User: The target is a helix-turn-helix transcriptional regulator from Alphaproteobacteria: MPKVADTSEHERDLGKLGDAIRARRQALKVSQEALADAAGINRTHMGEVERGKRNISFMSIVKIATAMDAKASDIIAEAGL

The starting antibody Fv, with heavy (HC) and light (LC) chains each numbered sequentially: VH: QVQLQESGPGLVKPSETLSLTCTVSGFSVSSSPVHWVRQAPGKGLEWLGVIFSDGEAKYNTPFTSRLTISVDTSKNQFSLKLSSVTAADTAVYYCARERLFSLDHWGQGTLVTVSS VL: EIVLTQSPDFQSVTPKEKVTITCRASQSVEKLLHWYQQKPDQSPKLLIKHASTLESGIPSRFSGSGSGTDFTLTINSLEAEDAATYYCQQGLGRPYTFGQGTKLEIK

Predicted complex (target, then binder):
Amino acid sequence: MPKVADTSEHERDLGKLGDAIRARRQALKVSQEALADAAGINRTHMGEVERGKRNISFMSIVKIATAMDAKASDIIAEAGL
Amino acid sequence: QVQLQESGPGLVKPSETLSLTCTVSGFSVSSSPVHWVRQAPGKGLEWLGVIFSDGEAKYNTPFTSRLTISVDTSKNQFSLKLSSVTAADTAVYYCARERLFSLDHWGQGTLVTVSS
Amino acid sequence: EIVLTQSPDFQSVTPKEKVTITCRASQSVEKLLHWYQQKPDQSPKLLIKHASTLESGIPSRFSGSGSGTDFTLTINSLEAEDAATYYCQQGLGRPYTFGQGTKLEIK
């Protein structure tokens, strides 16, 4: 059973992942909507992911990375995870 | 080298199901979305749908009830099935790989004629 | 659905001249506008992606410009092998849509 203290670690990690995704998207100069569409992800979910407000699945990370011509492992590393 | 090759019957009878295969090499079927596009003789390009790396497909609205796009990762193959065909479905059918929001590699296309 | 309208539908052009083809989108597609060349009996070939980025292996006489709703493909000094039909395509959202095509012929 997860502890209350673990919640802040999860929020921090999701924030780091979101920042890494946003940084790559901004470097490509594409909107969240365009990235969501290319990845096959709901547009509302993409915004939440970038803000660290959604605990996305591994397959969603793979789809987002693929849309940006990147490996999921590279995005995770850039996030410091 | 990225390569895509469409194959299937060139002639299909009205009301039957059109079934095509796209065999790929030079990239993993799980690493890039693949799109299907068709072109009726003398006409422009029409986007049919896409399949994503997790096997989920999305279809152009007019085709949602008739079109199925799927993938077989063990064979490096994508499939298209279009049911209840009519003469309006006569076209060259292409599969194409998406990279960075554009279709950078296309198959040679295969002509499918719908005729009695 | 985002409608792309190309102009002209057809153009007969003298070799070595400059050719301009336009594509207008019914709503903003940002910079996600791509250009393809299709020669008779061949599949489409990507020329320009993201409005202005030349695809590898494409001659530098091809260029693209624009953003939002108005885009242009330019061929500086037309060559005989450029006789083809040219299509724009938007990659902003589904369904992906194509312009109706512009056929270029050599005089």
């Amino acid at each position: 059973m997860p502890k209350v203290a673990d919640t802040s670690e999860h929020e921090r990690d999701l924030g780091k992942l979101g920042d890494a995704i946003r940084a790559r998207r901004q470097a490509l100069k594409v909107s969240q909507e365009a990235l969501a569409d290319a990845a096959g992800i709901n547009r509302t979910h993409m915004g939440e992911v970038e803000r660290g407000k959604r605990n996305i699945s591994f397959m969603s990370i793979v789809k987002i990375a693929t849309a940006m011509d990147a490996k999921a492992s590279d995005i995770i590393a850039e996030a410091g995870l | 080298q990225v390569q895509l090759q469409e194959s299937g019957p060139g002639l299909v009878k009205p009301s039957e199901t059109l079934s095509l295969t796209c065999t790929v090499s030079g990239f993993s079927v799980s690493s890039s979305p693949v799109h299907w596009v068709r072109q009726a003789p003398g006409k422009g390009l029409e986007w049919l749908g896409v399949i994503f790396s997790d096997g989920e497909a999305k279809y152009n609205t007019p085709f949602t009830s008739r079109l199925t796009i799927s993938v077989d990762t063990s064979k490096n193959q994508f499939s298209l099935k279009l049911s209840s065909v009519t003469a309006a479905d006569t076209a060259v059918y292409y599969c194409a790989r998406e990279r960075l929001f554009s279709l950078d590699h296309w198959g040679q296309g295969t002509l499918v004629t719908v005729s009695s | 659905e985002i409608v792309l309208t190309q102009s002209p539908d057809f153009q007969s052009v003298t070799p070595k001249e400059k050719v301009t083809i336009t594509c207008r989108a019914s709503q903003s597609v940002e910079k996600l506008l791509h250009w393809y060349q299709q020669k008779p009996d061949q599949s489409p070939k990507l020329l320009i992606k993201h409005a202005s980025t030349l695809e590898s292996g494409i001659p530098s006489r091809f260029s693209g410009s624009g953003s939002g709703t108005d885009f242009t493909l330019t061929i500086n000094s037309l060559e005989a092998e450029d006789a083809a039909t040219y299509y724009c395509q938007q990659g902003l959202g589904r369904p992906y849509t194509f312009g109706q095509g512009t056929k270029l012929e050599i005089k």

Model: All structures and binding outcomes here are computed predictions, not measurements.

User: With arginine in place of HC Glu98, does binding go down?

Model: No, predicted binding rises sharply. Glutamate only grazes target Ala38, whereas arginine rests against it and hydrogen-bonds to its backbone, probably supplying a donor that glutamate lacks. This edit is kept.

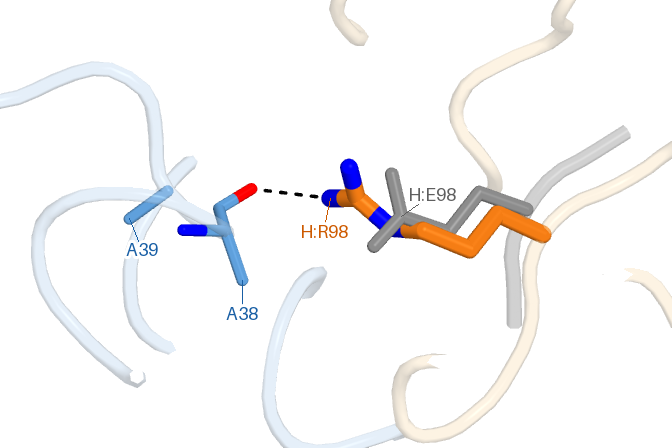
Arginine (orange) in place of HC Glu98 (gray), with target Ala38 and Ala39 (blue). The close-ups each come from a single predicted structure, whose polar contacts are dashed; the text counts only contacts that most of the models share.

User: Glutamine in place of HC Arg98: tighter, looser or the same?

Model: About the same, as modelled. Glutamine loses the packing against target Ala38 but keeps the backbone hydrogen bond, suggesting that this bond matters more than positive charge. Arginine stays.

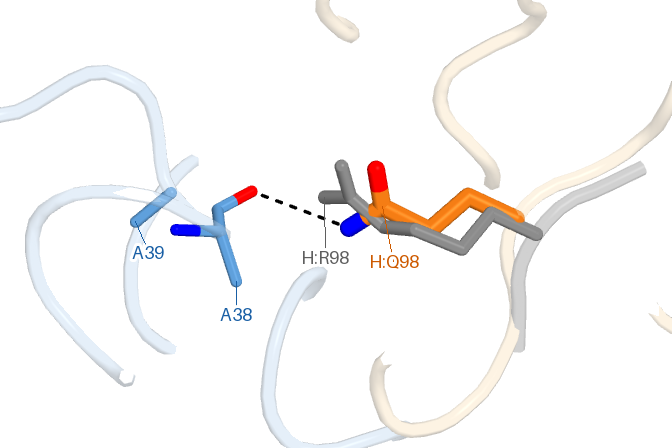
Glutamine in place of HC Arg98, with target Ala38 and Ala39.

User: Is isoleucine in place of HC Ser53, with histidine in place of LC Leu92, an upgrade?

Model: Yes, a predicted upgrade, and both edits carry forward. Serine meets only target Thr66, while the larger, nonpolar isoleucine also reaches Val62 and Lys63. Histidine gives up leucine's packing against target Ala34. This design alone cannot apportion the credit.

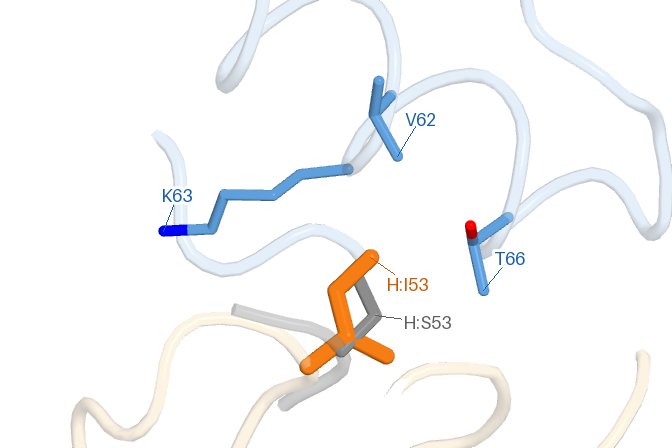
Isoleucine in place of HC Ser53, with target Val62, Lys63 and Thr66.

User: My colleague thinks valine in place of HC Ile53 weakens binding. Does it?

Model: No, computed binding is comparable. One carbon smaller, valine loses target Val62 but holds Lys63 and Thr66, which apparently suffices. Isoleucine stays.

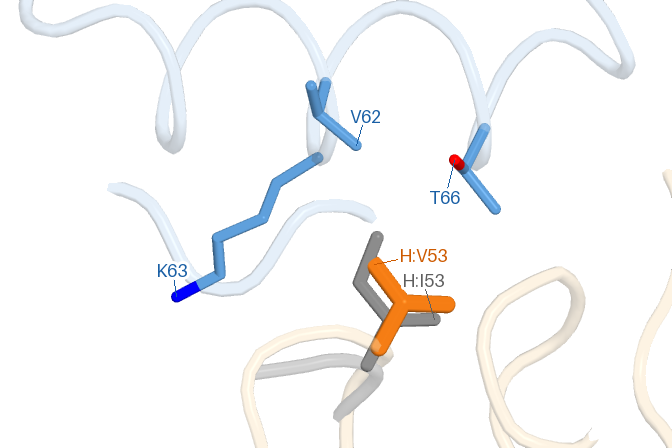
Valine in place of HC Ile53, with target Val62, Lys63 and Thr66.

User: Does binding drop with tyrosine in place of HC Arg99 and serine in place of LC Glu30?

Model: Yes, predicted binding drops steeply, so neither is kept. Tyrosine trades arginine's salt bridge with target Asp69 for a hydrogen bond, and the short serine loses glutamate's hydrogen bond to the backbone of target Ser31. Either loss could be responsible.

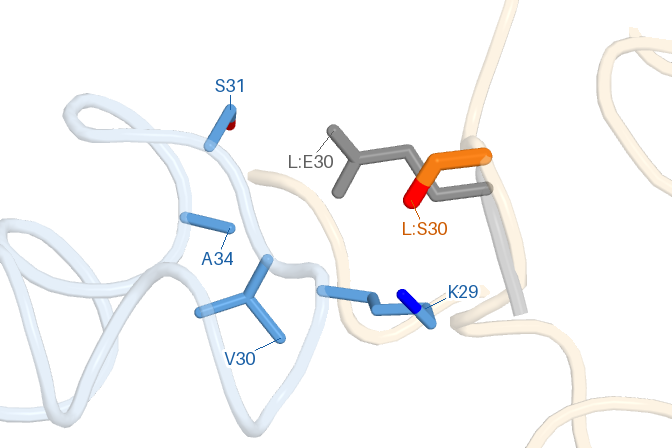
Serine in place of LC Glu30, with target Lys29 and Ser31.

User: What is the verdict on leucine back in place of LC His92?

Model: Expected binding is about the same. Both residues only brush target Ala34 and Asp37 here, which points to HC Ile53 as the source of the earlier paired gain. Histidine remains.

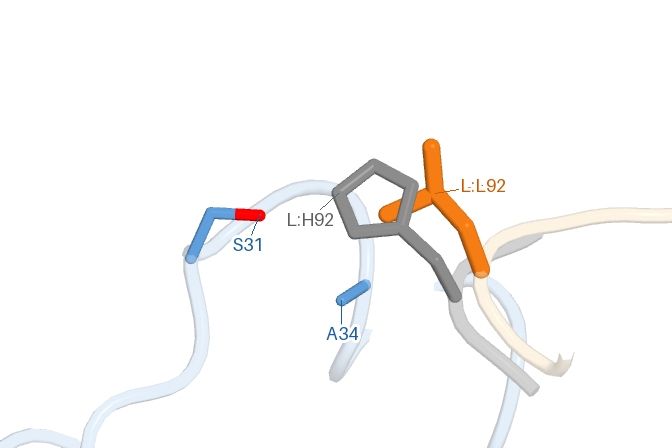
Leucine in place of LC His92, with target Ser31 and Ala34.

User: Does alanine in place of LC Tyr96 improve on the best design so far?

Model: No, it is a sideways move in the predictions. Tyrosine's hydrogen bond to target Asp37 disappears, while LC His92 settles against target Ala34. The bond seems dispensable or compensated, though tyrosine stays.

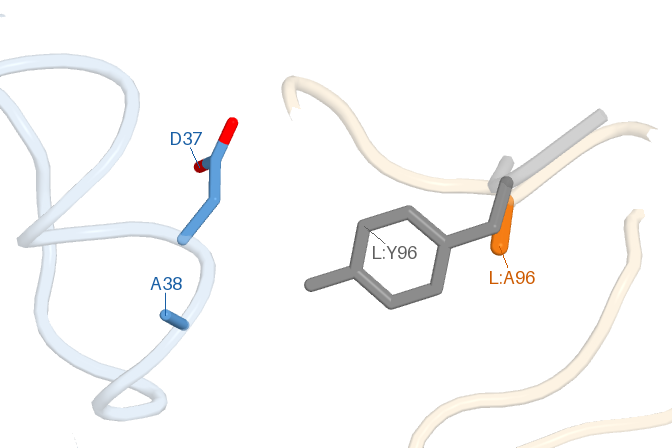
Alanine in place of LC Tyr96, with target Asp37 and Ala38.

User: Is it true that aspartate in place of HC Ser31, with serine in place of HC Phe101, binds more poorly?

Model: Yes, far more poorly by prediction, and neither is kept. Beforehand, HC Ser31 skims target Thr66, and HC Phe101 lies against target Val30, Leu35 and Ala38. The edited antibody cannot be placed reliably, so its contacts are unknown. Losing the hydrophobic ring is a plausible cause, but is not isolated.

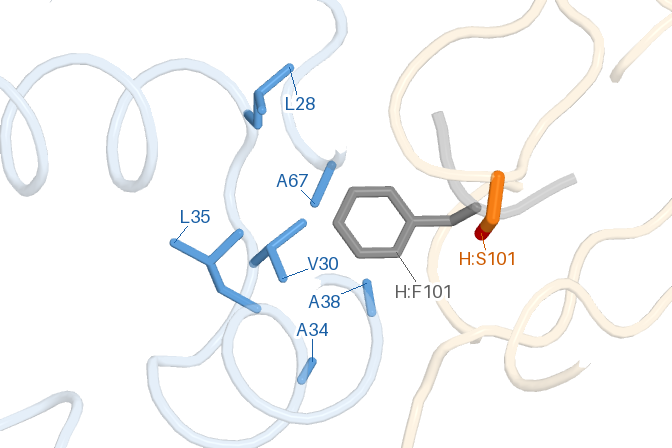
Serine in place of HC Phe101, with target Val30, Leu35 and Ala38.

User: With tryptophan in place of HC Asp54 and leucine in place of HC Arg98, does binding fall?

Model: Yes, modelled binding falls greatly. Tryptophan touches target Ala39, Gly40 and Lys63 but cannot form aspartate's salt bridge to that lysine. Leucine's side chain has no donor for target Ala38 and loses contact. Two polar links vanish together, so the blame cannot be divided. Both edits are dropped.

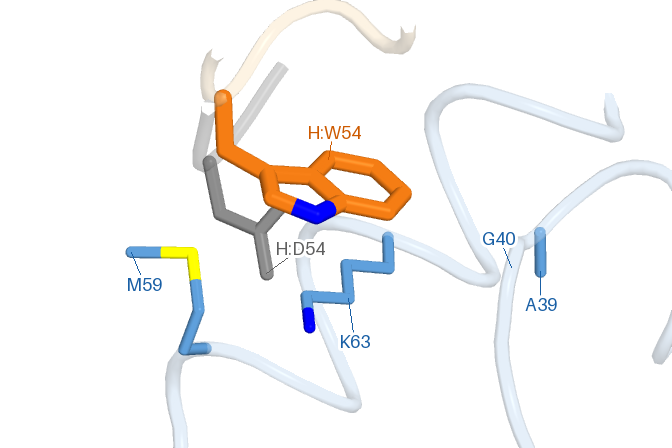
Tryptophan in place of HC Asp54, with target Ala39, Gly40 and Lys63.

User: Histidine in place of HC Phe101: tighter, looser or unchanged?

Model: Much looser, as computed. Histidine keeps target Val30 and Ala38 but exchanges Leu35 for Ala34. A smaller, more polar ring probably suits this hydrophobic patch poorly. Phenylalanine stays.

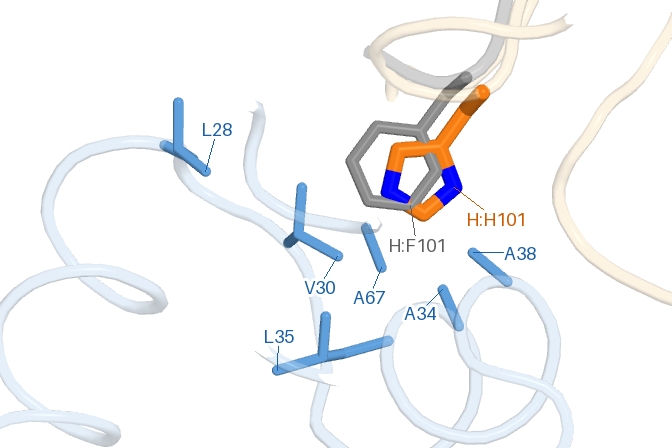
Histidine in place of HC Phe101, with target Val30, Ala34, Leu35 and Ala38.

User: Is valine in place of HC Leu100, with lysine in place of LC Tyr96, a step up?

Model: No, predicted binding stays about level. The shorter valine loses target Leu28 and Met68, retaining Asp69, while lysine replaces the hydrogen bond to target Asp37 with a salt bridge. These effects may cancel, or both may be small. Neither edit carries forward.

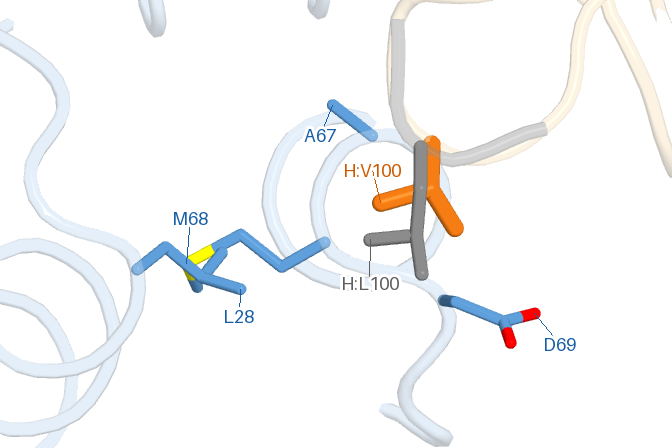
Valine in place of HC Leu100, with target Leu28, Met68 and Asp69.

User: My colleague expects weaker binding with histidine in place of HC Ser31 and valine in place of HC Phe52. Do you agree?

Model: Yes, it is predicted to be far weaker, so both are dropped. Histidine, like serine, hardly reaches target Thr66. Valine loses the ring's contact with target Ala39 and Gly40, and HC Glu56 loses its salt bridge to target Lys63. That makes valine the likelier cause, though the pairing leaves doubt.

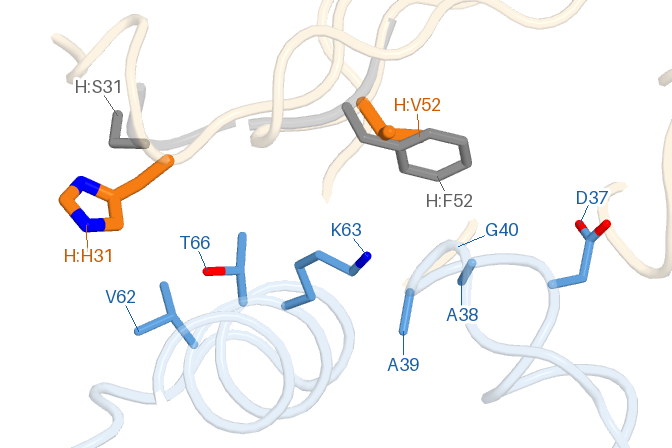
Valine in place of HC Phe52 and histidine in place of HC Ser31, with target Ala39, Gly40 and Thr66.

User: Does binding go down with tyrosine in place of HC Phe101?

Model: Yes, computed binding goes down. Both rings meet target Val30, Leu35 and Ala38, so the contacts do not explain it. Burying a hydroxyl among nonpolar groups may be costly. Phenylalanine remains.

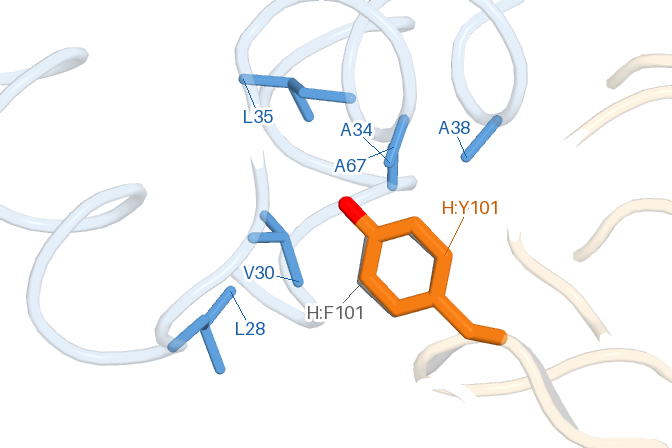
Tyrosine in place of HC Phe101, with target Val30, Leu35 and Ala38.

User: What is your verdict on phenylalanine in place of HC Ile53?

Model: Looser, by prediction. The ring keeps target Val62 and Lys63 but swaps Thr66 for Met59, which HC Asp54 no longer lies against. The site seems to prefer a compact, branched side chain, and isoleucine stays.

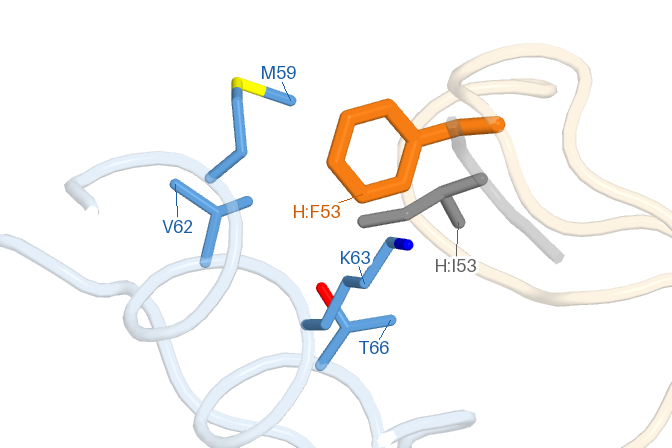
Phenylalanine in place of HC Ile53, with target Met59, Val62, Lys63 and Thr66.

User: Is tryptophan in place of HC Arg99 an upgrade?

Model: No, it is a large predicted downgrade. Tryptophan still touches target Asp69 but forms no salt bridge, and HC Leu100 loses target Leu28. Tyrosine here shows the same losses. Since the HC Val100 design tolerates losing that leucine contact, the missing charge is the likelier explanation. Arginine stays.

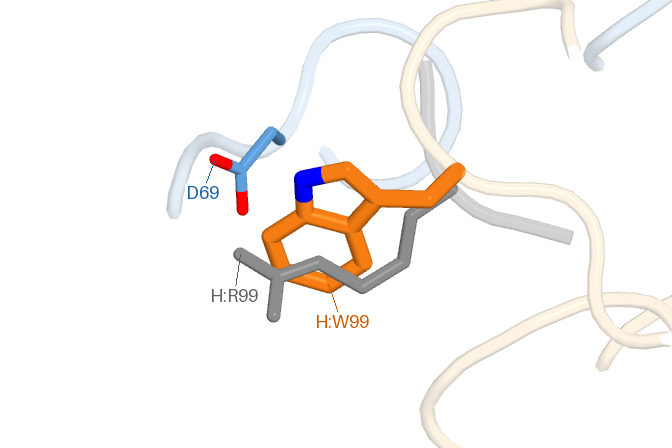
Tryptophan in place of HC Arg99, with target Asp69.

User: Does serine in place of LC Gly93 bind more poorly than the best design so far, as my colleague suspects?

Model: No, it is predicted to bind more strongly, and it is kept. Glycine grazes target Asp37, and serine only brushes Asp37 and Arg43. Nearby, however, LC His92 gains packing against target Ala34, and LC Tyr96 gains a hydrogen bond to the backbone of target Asp37. Being less flexible than glycine, serine may steady the loop.

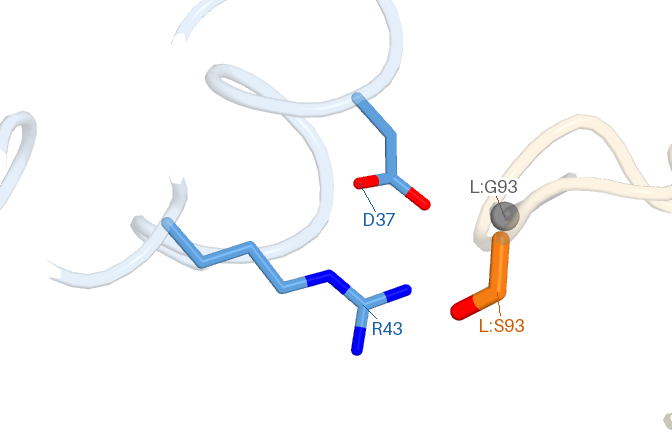
Serine in place of LC Gly93, with target Asp37 and Arg43.

User: Which design is best overall?

Model: The one with HC Ile53, HC Arg98, LC His92 and LC Ser93, predicted to bind far better than the start: VH: QVQLQESGPGLVKPSETLSLTCTVSGFSVSSSPVHWVRQAPGKGLEWLGVIFIDGEAKYNTPFTSRLTISVDTSKNQFSLKLSSVTAADTAVYYCARRRLFSLDHWGQGTLVTVSS VL: EIVLTQSPDFQSVTPKEKVTITCRASQSVEKLLHWYQQKPDQSPKLLIKHASTLESGIPSRFSGSGSGTDFTLTINSLEAEDAATYYCQQGHSRPYTFGQGTKLEIK

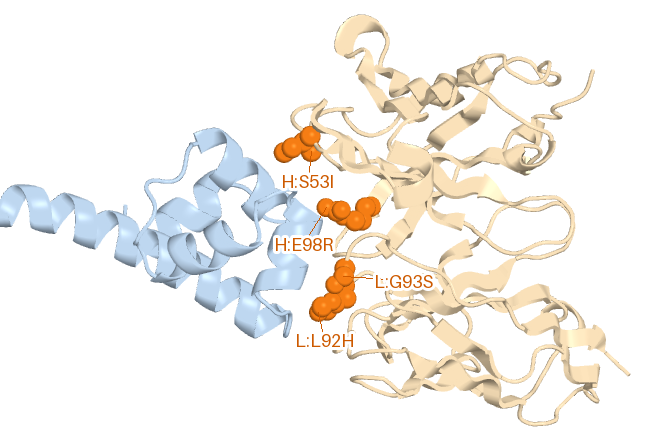
The whole final complex, with the target pale blue, the binder pale orange and side chains that differ from the start as orange spheres.

User: What does this target want from a binder?

Model: The predictions favor a hydrogen-bond donor at HC 98 for the backbone of target Ala38, arginine at HC 99 for target Asp69, and phenylalanine at HC 101 for target Val30, Leu35 and Ala38. They also favor isoleucine or valine at HC 53 and serine at LC 93.

Less certainly, because the evidence comes from paired edits, they support keeping HC Phe52 against target Ala39 and Gly40, HC Asp54 beside target Lys63, and LC Glu30 beside target Ser31. LC 92, LC 96 and perhaps HC 100 are more tolerant. They argue against polar rings at HC 101, a bulky ring at HC 53, glutamate at HC 98 and neutral aromatics at HC 99.